The target is a Pseudomonas thioesterase: MNIPLPNGRPYEKALVKSEWIDLYGHMNMAYYVMLLDDLGHRILEQFGLGKGYTLELNCGLFTVEANLKYLREVCAGDPLRVELTPLSFDEKRLVTQVELYHDEQNYLSATMRQTAVHVNLDTRKVCPFGDEGRQRLQRMMDAYTSKDFDLSSRVSSD

The starting nanobody, numbered sequentially along its chain: EVQLVESGGGLVQPGRSLTLSCAASGFIIDGAIGGWYRQAPGKQRELVAAILDDTTYYADSVKGRFTISRDNAKNSIYLQMNSLRPEDTALYYCAIKRVSRIPHPGADNPTYWGQGTQVTVSS

Folding the sequences together gives this model.
Amino acid sequence: MNIPLPNGRPYEKALVKSEWIDLYGHMNMAYYVMLLDDLGHRILEQFGLGKGYTLELNCGLFTVEANLKYLREVCAGDPLRVELTPLSFDEKRLVTQVELYHDEQNYLSATMRQTAVHVNLDTRKVCPFGDEGRQRLQRMMDAYTSKDFDLSSRVSSD
Amino acid sequence: EVQLVESGGGLVQPGRSLTLSCAASGFIIDGAIGGWYRQAPGKQRELVAAILDDTTYYADSVKGRFTISRDNAKNSIYLQMNSLRPEDTALYYCAIKRVSRIPHPGADNPTYWGQGTQVTVSS
């Protein structure tokens, strides 16, 4: 309740760095994972579900499964936009779709569907979200449903 | 062996400042959660401030007055305490913890604690 919601659909931007490029001149598949996870986590922070959540509540959301689709390459210096759509959550899991776009040409370059589990940092056990965690998750889901966030469009387009 | 050596506590008048320091050995603080806790007599230990990378957290009672920081080269965590009040009187503990990304039932991820340094704010 104390975390302000973003104004509109959140995103993150980056430029393709030259050190991310493989021998064929395209971004290496491993750097897609690194970038999408890092920028997706920054989007979750805007809903109070990132590093600040961990410092406050001693729990974190940690990926246990990721499914990648590599659709169209990007090259050094290309401007990128990353968007995240929460798909579902239950008592201990969050499923997200993270999408990478070329920000100037507006094509979808890759997707990453992640399943994350809620883990207590002391016990290292999966644990249920508490009331605060569930409230933040529900506020995020509601924002994506009611504030020009279209979950069904993002899921069905692929 | 993990050791946390705290310093900087003492007796000060209200409105004054103190800087607490915590030097860690046997544990690399870069990438770990660092924190300061306090415990007043008869009260439970409470989180005062925490830091992970560039992200910080402060308890409401100290927000705007206290600043946590870290120096990875010195493997140290600091708490700058400004505008001290009598209610800040407590034993202050440094704490560090690894961030574990892998769920593992029954595995230890202990919090390491210093011995504490007393801060007393009184006229």

All structures and outcomes here are computed rather than measured, and real binding may differ.

## Step 1: I51P

Ile51, in the binder's CDR2, only grazes target Leu55. Following I51P, the binder is predicted to bind more weakly, so the parent sequence stays. The variant cannot be placed reliably on the target. Proline removes a backbone NH and may distort the segment carrying the neighboring contact residues.

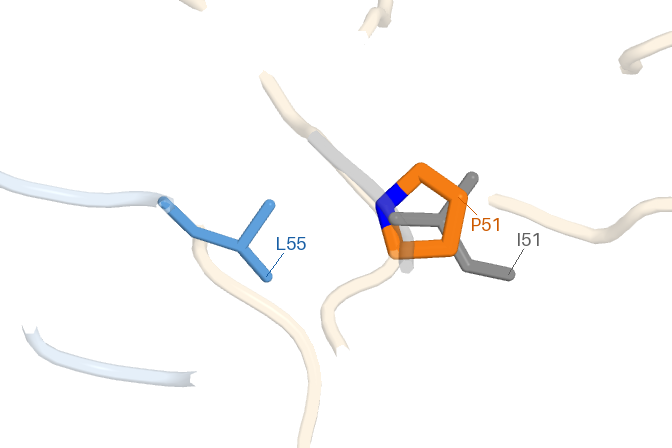
I51P overlaid on the earlier pose beside target Leu55, with the old side chain gray, the new one orange and target residues blue. Dashes in these pictures mark polar contacts in a single prediction; a bond that most other predictions lack is treated as absent in the text.

## Step 2: A50E/N109K

Binder Ala50 rests on target Leu55, while Asn109 in CDR3 hydrogen-bonds to the backbone of target Leu121 and Asp122 and leans on Arg124. The prediction flags A50E/N109K for a possible affinity loss, and the pair is dropped. No convincing pose emerges, and either new charge could be responsible.

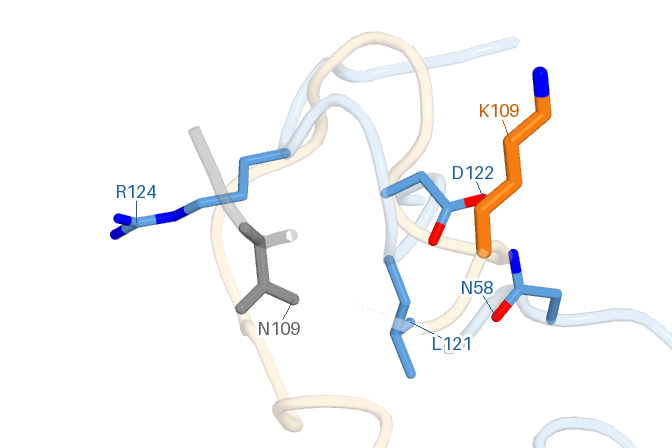
N109K overlaid on the earlier pose, with target Asn58, Leu121, Asp122 and Arg124.

## Step 3: I33Y

Ile33 in CDR1 sits against target Leu55. When you put I33Y into the binder, predicted affinity falls, so isoleucine stays. The binding mode becomes uncertain; perhaps the larger, rigid ring fits against leucine less well than a compact aliphatic group.

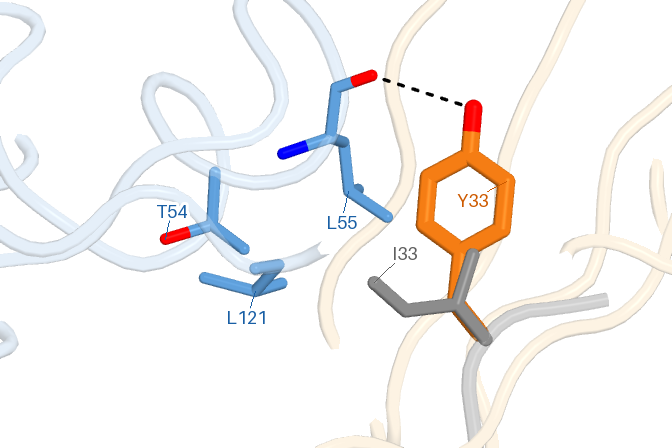
I33Y with target Thr54, Leu55 and Leu121.

## Step 4: S100E/H104F

Binder Ser100 touches and hydrogen-bonds to target Arg124, and binder His104 pairs with that residue backbone to backbone. Grafting S100E/H104F onto the parent sequence leaves its modelled grip about unchanged, and neither substitution is kept.

Glu100 forms a salt bridge with Arg124, and Phe104 retains a backbone hydrogen bond to it. However, binder Lys97 loses its hydrogen bond to target Asn58, and binder Val99 and Arg101 leave target Phe62. The gains and losses may cancel.

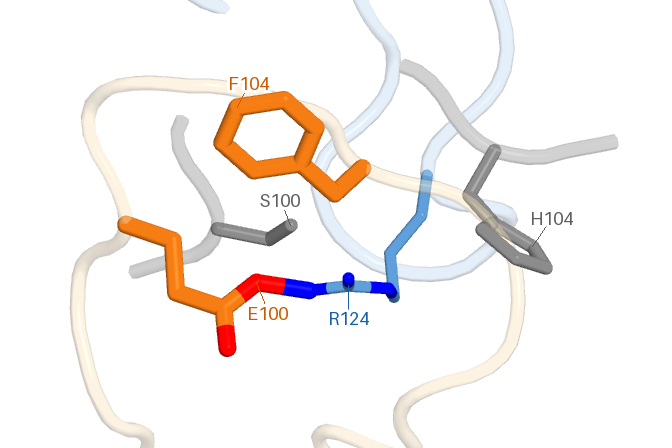
S100E/H104F with target Arg124.

## Step 5: H104I

This substitution changes only binder His104, whose backbone bonds to that of target Arg124. Once H104I is in place, the binder is expected to bind about as before, and histidine is retained. Ile104 merely brushes Arg124, suggesting that the backbone bond contributes little.

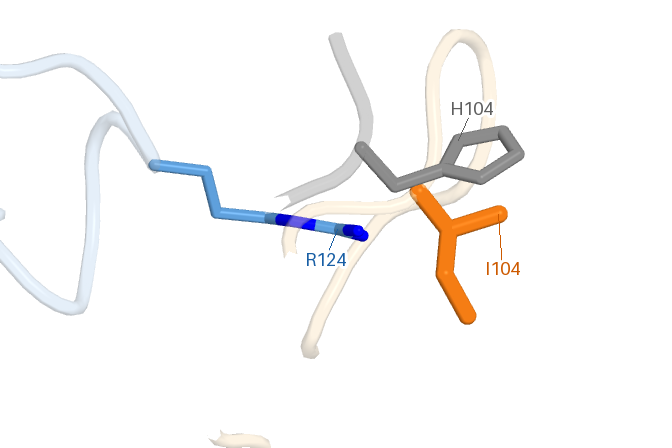
H104I beside target Arg124, with the old binder overlaid on the new pose.

## Step 6: I102V

Ile102 in CDR3 makes only glancing contact with target Arg124. Under I102V, computed affinity hardly moves, and the parent sequence stands. Valine's contact is just as marginal, so the carbon removed probably does little for the interface.

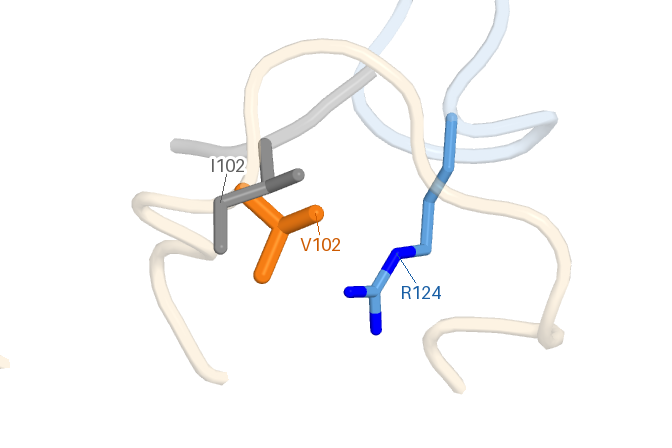
I102V with target Arg124.

## Step 7: I102T

The same binder isoleucine, at the edge of target Arg124, now becomes threonine. Following I102T, the binder is predicted to bind more strongly, and this becomes the parent sequence.

Thr102 still scarcely reaches Arg124, and binder Arg101 loses its packing against target Phe62, so the contacts do not explain the gain. Since the similarly sized valine makes no difference, the hydroxyl may help, perhaps by suiting solvent or the loop's conformation.

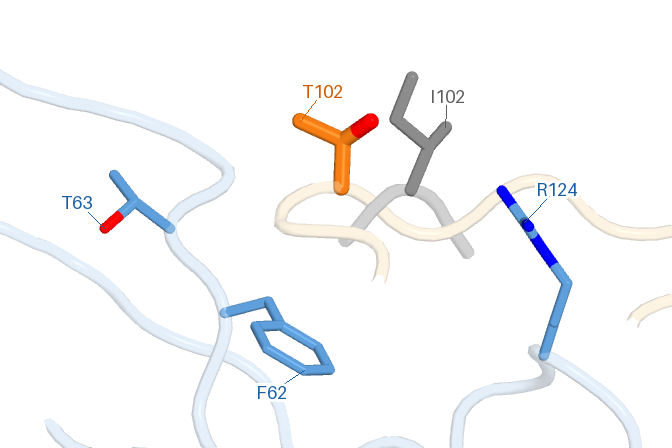
I102T with target Phe62, Thr63 and Arg124.

## Step 8: A50F

Binder Ala50, which lies against target Leu55, becomes phenylalanine. A50F is flagged for a large predicted loss of affinity and is discarded. With no dependable pose, the cause is uncertain, but a broad, rigid ring may be hard to accommodate beside the target helix.

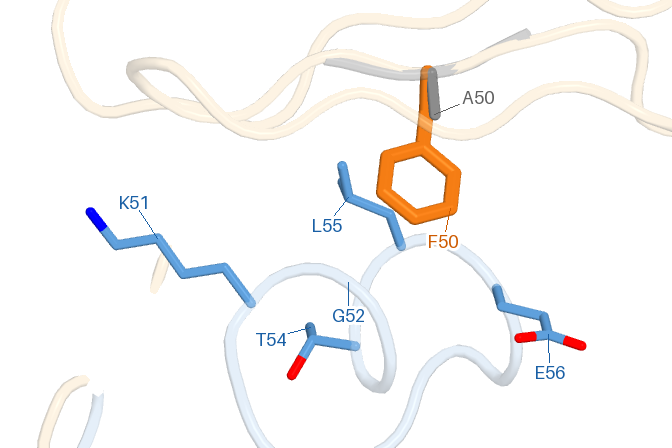
A50F overlaid on the earlier pose, with target Lys51, Gly52, Thr54, Leu55 and Glu56.

## Step 9: L52F/P103L

Binder Leu52 lies across target Lys51 and Leu55, while binder Pro103 meets target Val64 and Val119. When you put L52F/P103L into the binder, modelled affinity falls, and the pair is set aside. The complex is too uncertain to read. Either substitution might disturb the packing, and their effects cannot be separated.

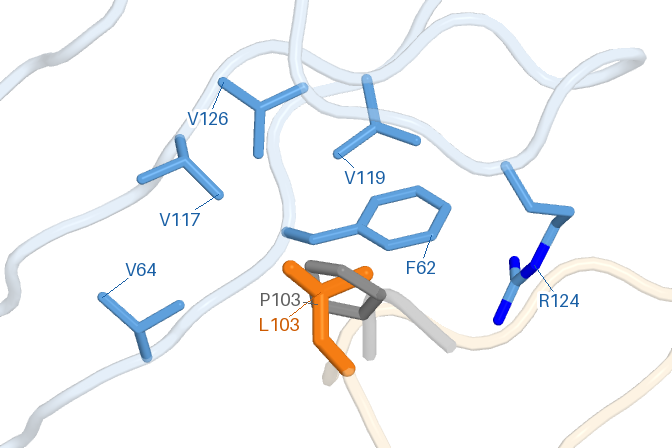
P103L with target Phe62, Val64, Val117, Val119, Arg124 and Val126.

## Step 10: P103Y

Binder Pro103, resting on target Val64 and Val119, now changes alone. Grafting P103Y onto the parent sequence greatly improves its predicted grip, and the substitution is carried forward with I102T.

Tyr103 packs against target Phe62, Val64, Val117, Val119 and Val126, pairs backbone to backbone with Thr63, and hydrogen-bonds to the backbone of Arg124. Binder Arg101 gains packing and a hydrogen bond with target His41, plus a bond to the Leu61 backbone. Meanwhile, binder Ser100 loses its hydrogen bond to target Arg124, and binder Asn109 gives up its bond to target Leu121 and its packing on Arg124.

The ring probably covers the hydrophobic face of these strands more fully than proline can. Replacing proline also supplies a backbone NH, which may let the loop pair with the target strand.

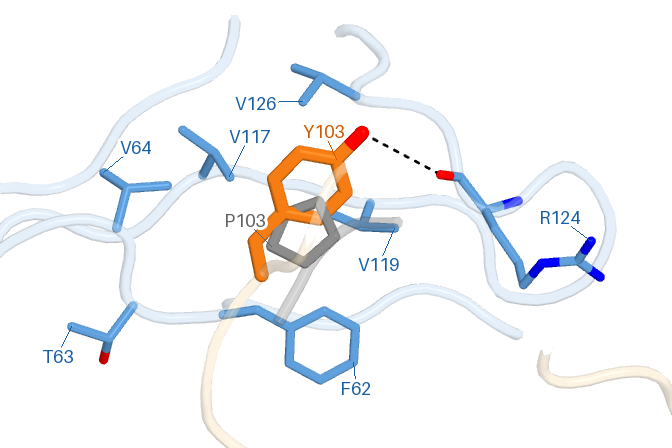
P103Y with target Phe62, Thr63, Val64, Val117, Val119, Arg124 and Val126.

## Step 11: I51F

Binder Ile51, in faint contact with target Leu55, becomes aromatic. Once I51F is introduced, the binder is expected to bind more loosely, so isoleucine remains.

Phe51 still only skims Leu55. Binder Asn109 regains packing on target Arg124, but binder Arg101 and Tyr103 lose their hydrogen bonds to the backbones of target Leu61 and Arg124, respectively. Position 51 may act indirectly, by supporting the binding loops.

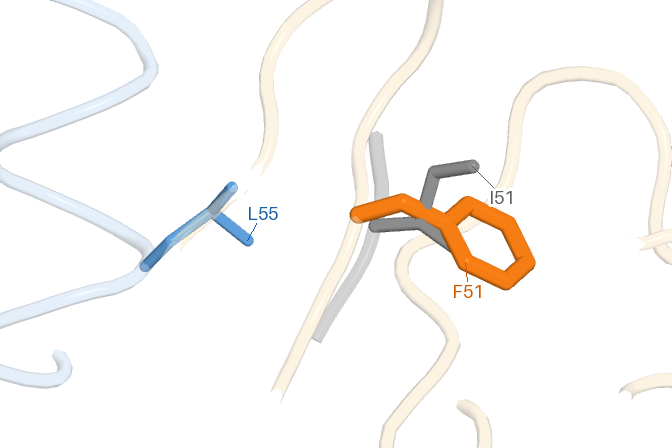
I51F with target Leu55.

## Step 12: R101Y

Binder Arg101 forms a salt bridge with target Asp37, packs and hydrogen-bonds with His41, and bonds to the backbones of Leu61 and Thr63. Under R101Y, computed affinity moves sharply downward, and arginine is kept.

Tyr101 only brushes target Lys51 and Thr63. Binder Tyr103 also loses its bond to target Arg124, although binder Asn109 gains packing there. Tyrosine presumably cannot supply the charge, flexible reach and hydrogen-bond donors that this polar site uses.

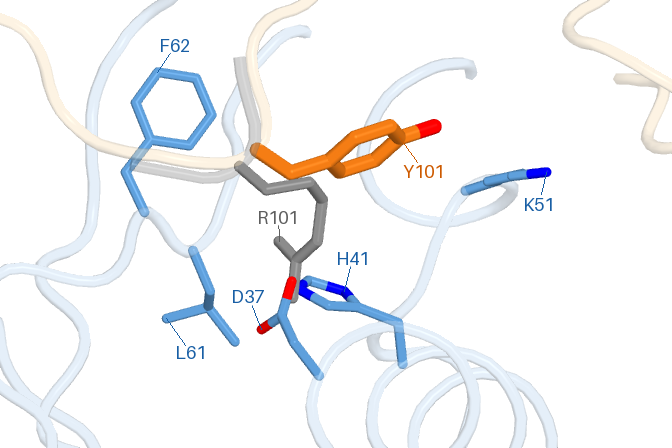
R101Y with target Asp37, His41, Lys51, Leu61 and Phe62.

## Step 13: I51L/S100L

Binder Ile51 and Ser100 have only slight contact with target Leu55 and Phe62, respectively. Following I51L/S100L, the binder is predicted to bind far more weakly, and the parent sequence is unchanged.

Each leucine is as peripheral as the residue it replaces. Yet binder Arg101 loses its hydrogen bond to target Leu61, and binder Tyr103 and Ala107 lose theirs to target Arg124. This suggests a shift in CDR3, which either substitution might cause.

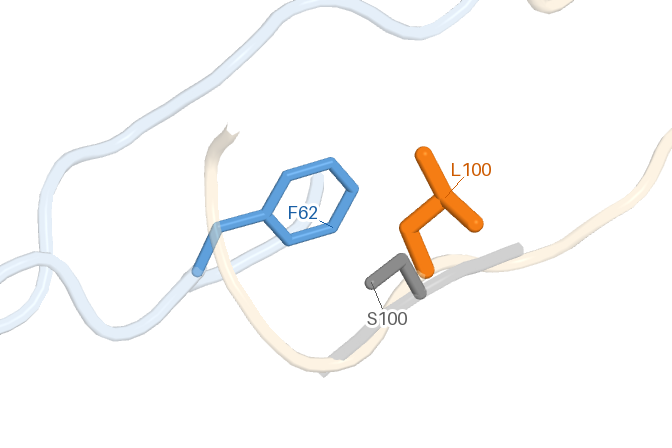
S100L with target Phe62.

## Step 14: A50R/K97R

Binder Ala50 contacts target Leu55, while binder Lys97 lies against target Leu121 and forms a salt bridge with Asp122. The prediction flags A50R/K97R for a possible affinity gain, and both substitutions join the parent sequence.

Arg50 packs along target Leu55 and Asn58 and hydrogen-bonds to the Leu55 backbone. Arg97 preserves the lysine's contacts and adds a bond to the Leu121 backbone. Arginine probably suits these sites because its flexible stem can pack while its tip reaches a carbonyl, though neither substitution can be credited alone. Evidently position 50 can accept a large residue in this setting.

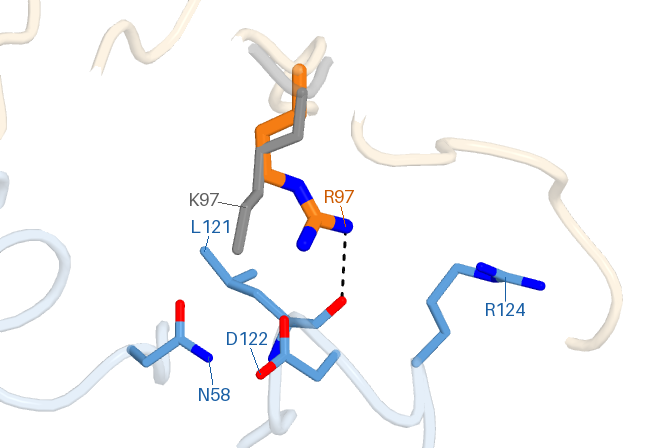
K97R with target Asn58, Leu121, Asp122 and Arg124.

## Step 15: I33K/N109E

Binder Ile33 packs against target Leu55, and binder Asn109 now hardly meets target Arg124. When you put I33K/N109E into the binder, predicted affinity falls steeply, and the pair is rejected. No trustworthy pose results. Placing a charge against Leu55 is a plausible cost, but the glutamate may contribute too.

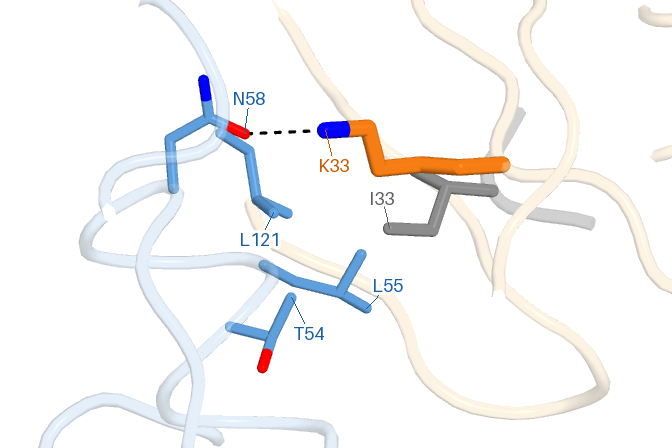
I33K with target Thr54, Leu55, Asn58 and Leu121.

## Step 16: N109Q

Binder Asn109, on the fringe of target Arg124, is lengthened by a methylene. Grafting N109Q onto the parent sequence leaves its computed grip essentially unchanged, and asparagine stays. Glutamine also just grazes Arg124, so the extra reach appears to add nothing.

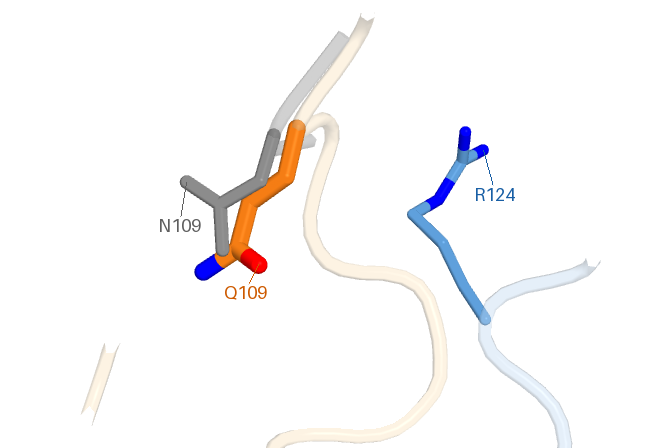
N109Q with target Arg124.

## What the predictions favor

The best design carries A50R/K97R/I102T/P103Y: EVQLVESGGGLVQPGRSLTLSCAASGFIIDGAIGGWYRQAPGKQRELVARILDDTTYYADSVKGRFTISRDNAKNSIYLQMNSLRPEDTALYYCAIRRVSRTYHPGADNPTYWGQGTQVTVSS

It is predicted to bind far better than the starting nanobody, with moderate confidence in the modelled interface.

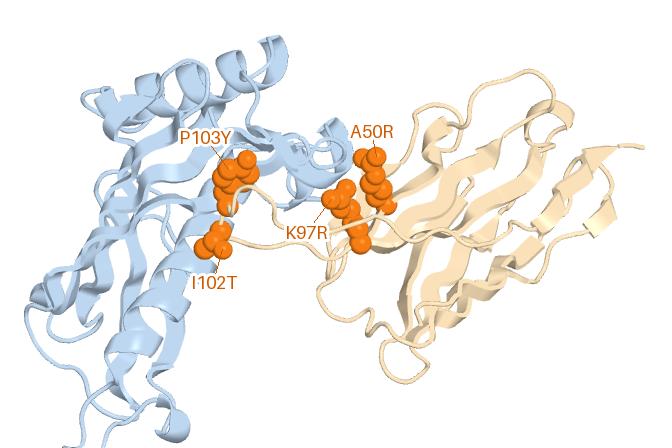
The whole final complex, with the target pale blue, the binder pale orange and the side chains of A50R/K97R/I102T/P103Y as orange spheres.

The predictions favor a CDR3 that combines hydrophobic packing with backbone pairing. The clearest gain comes from tyrosine at binder position 103, covering target Phe62 and the nearby valines while its backbone bonds to Thr63. Keep arginine at 101 to engage target Asp37, His41 and the Leu61 backbone. At binder position 102, threonine is preferred to isoleucine or valine, for reasons the contacts leave open.

The other anchor is target Leu55, surrounded by binder Ile33, Arg50, Leu52, Thr55 and Tyr57, with binder Asp53 pairing with target Lys51 nearby. Aliphatic residues at binder positions 33 and 52 are worth preserving. Arginines at 50 and 97 are favored as a pair, reaching the target backbone while maintaining the salt bridge to target Asp122.

In the binder, the predictions argue against tyrosine at 33 or 101, phenylalanine at 50, and replacing Ile51, despite its minimal contact. A50E/N109K, L52F/P103L, I51L/S100L and I33K/N109E are disfavored as pairs, while S100E/H104F, H104I and N109Q offer no expected benefit.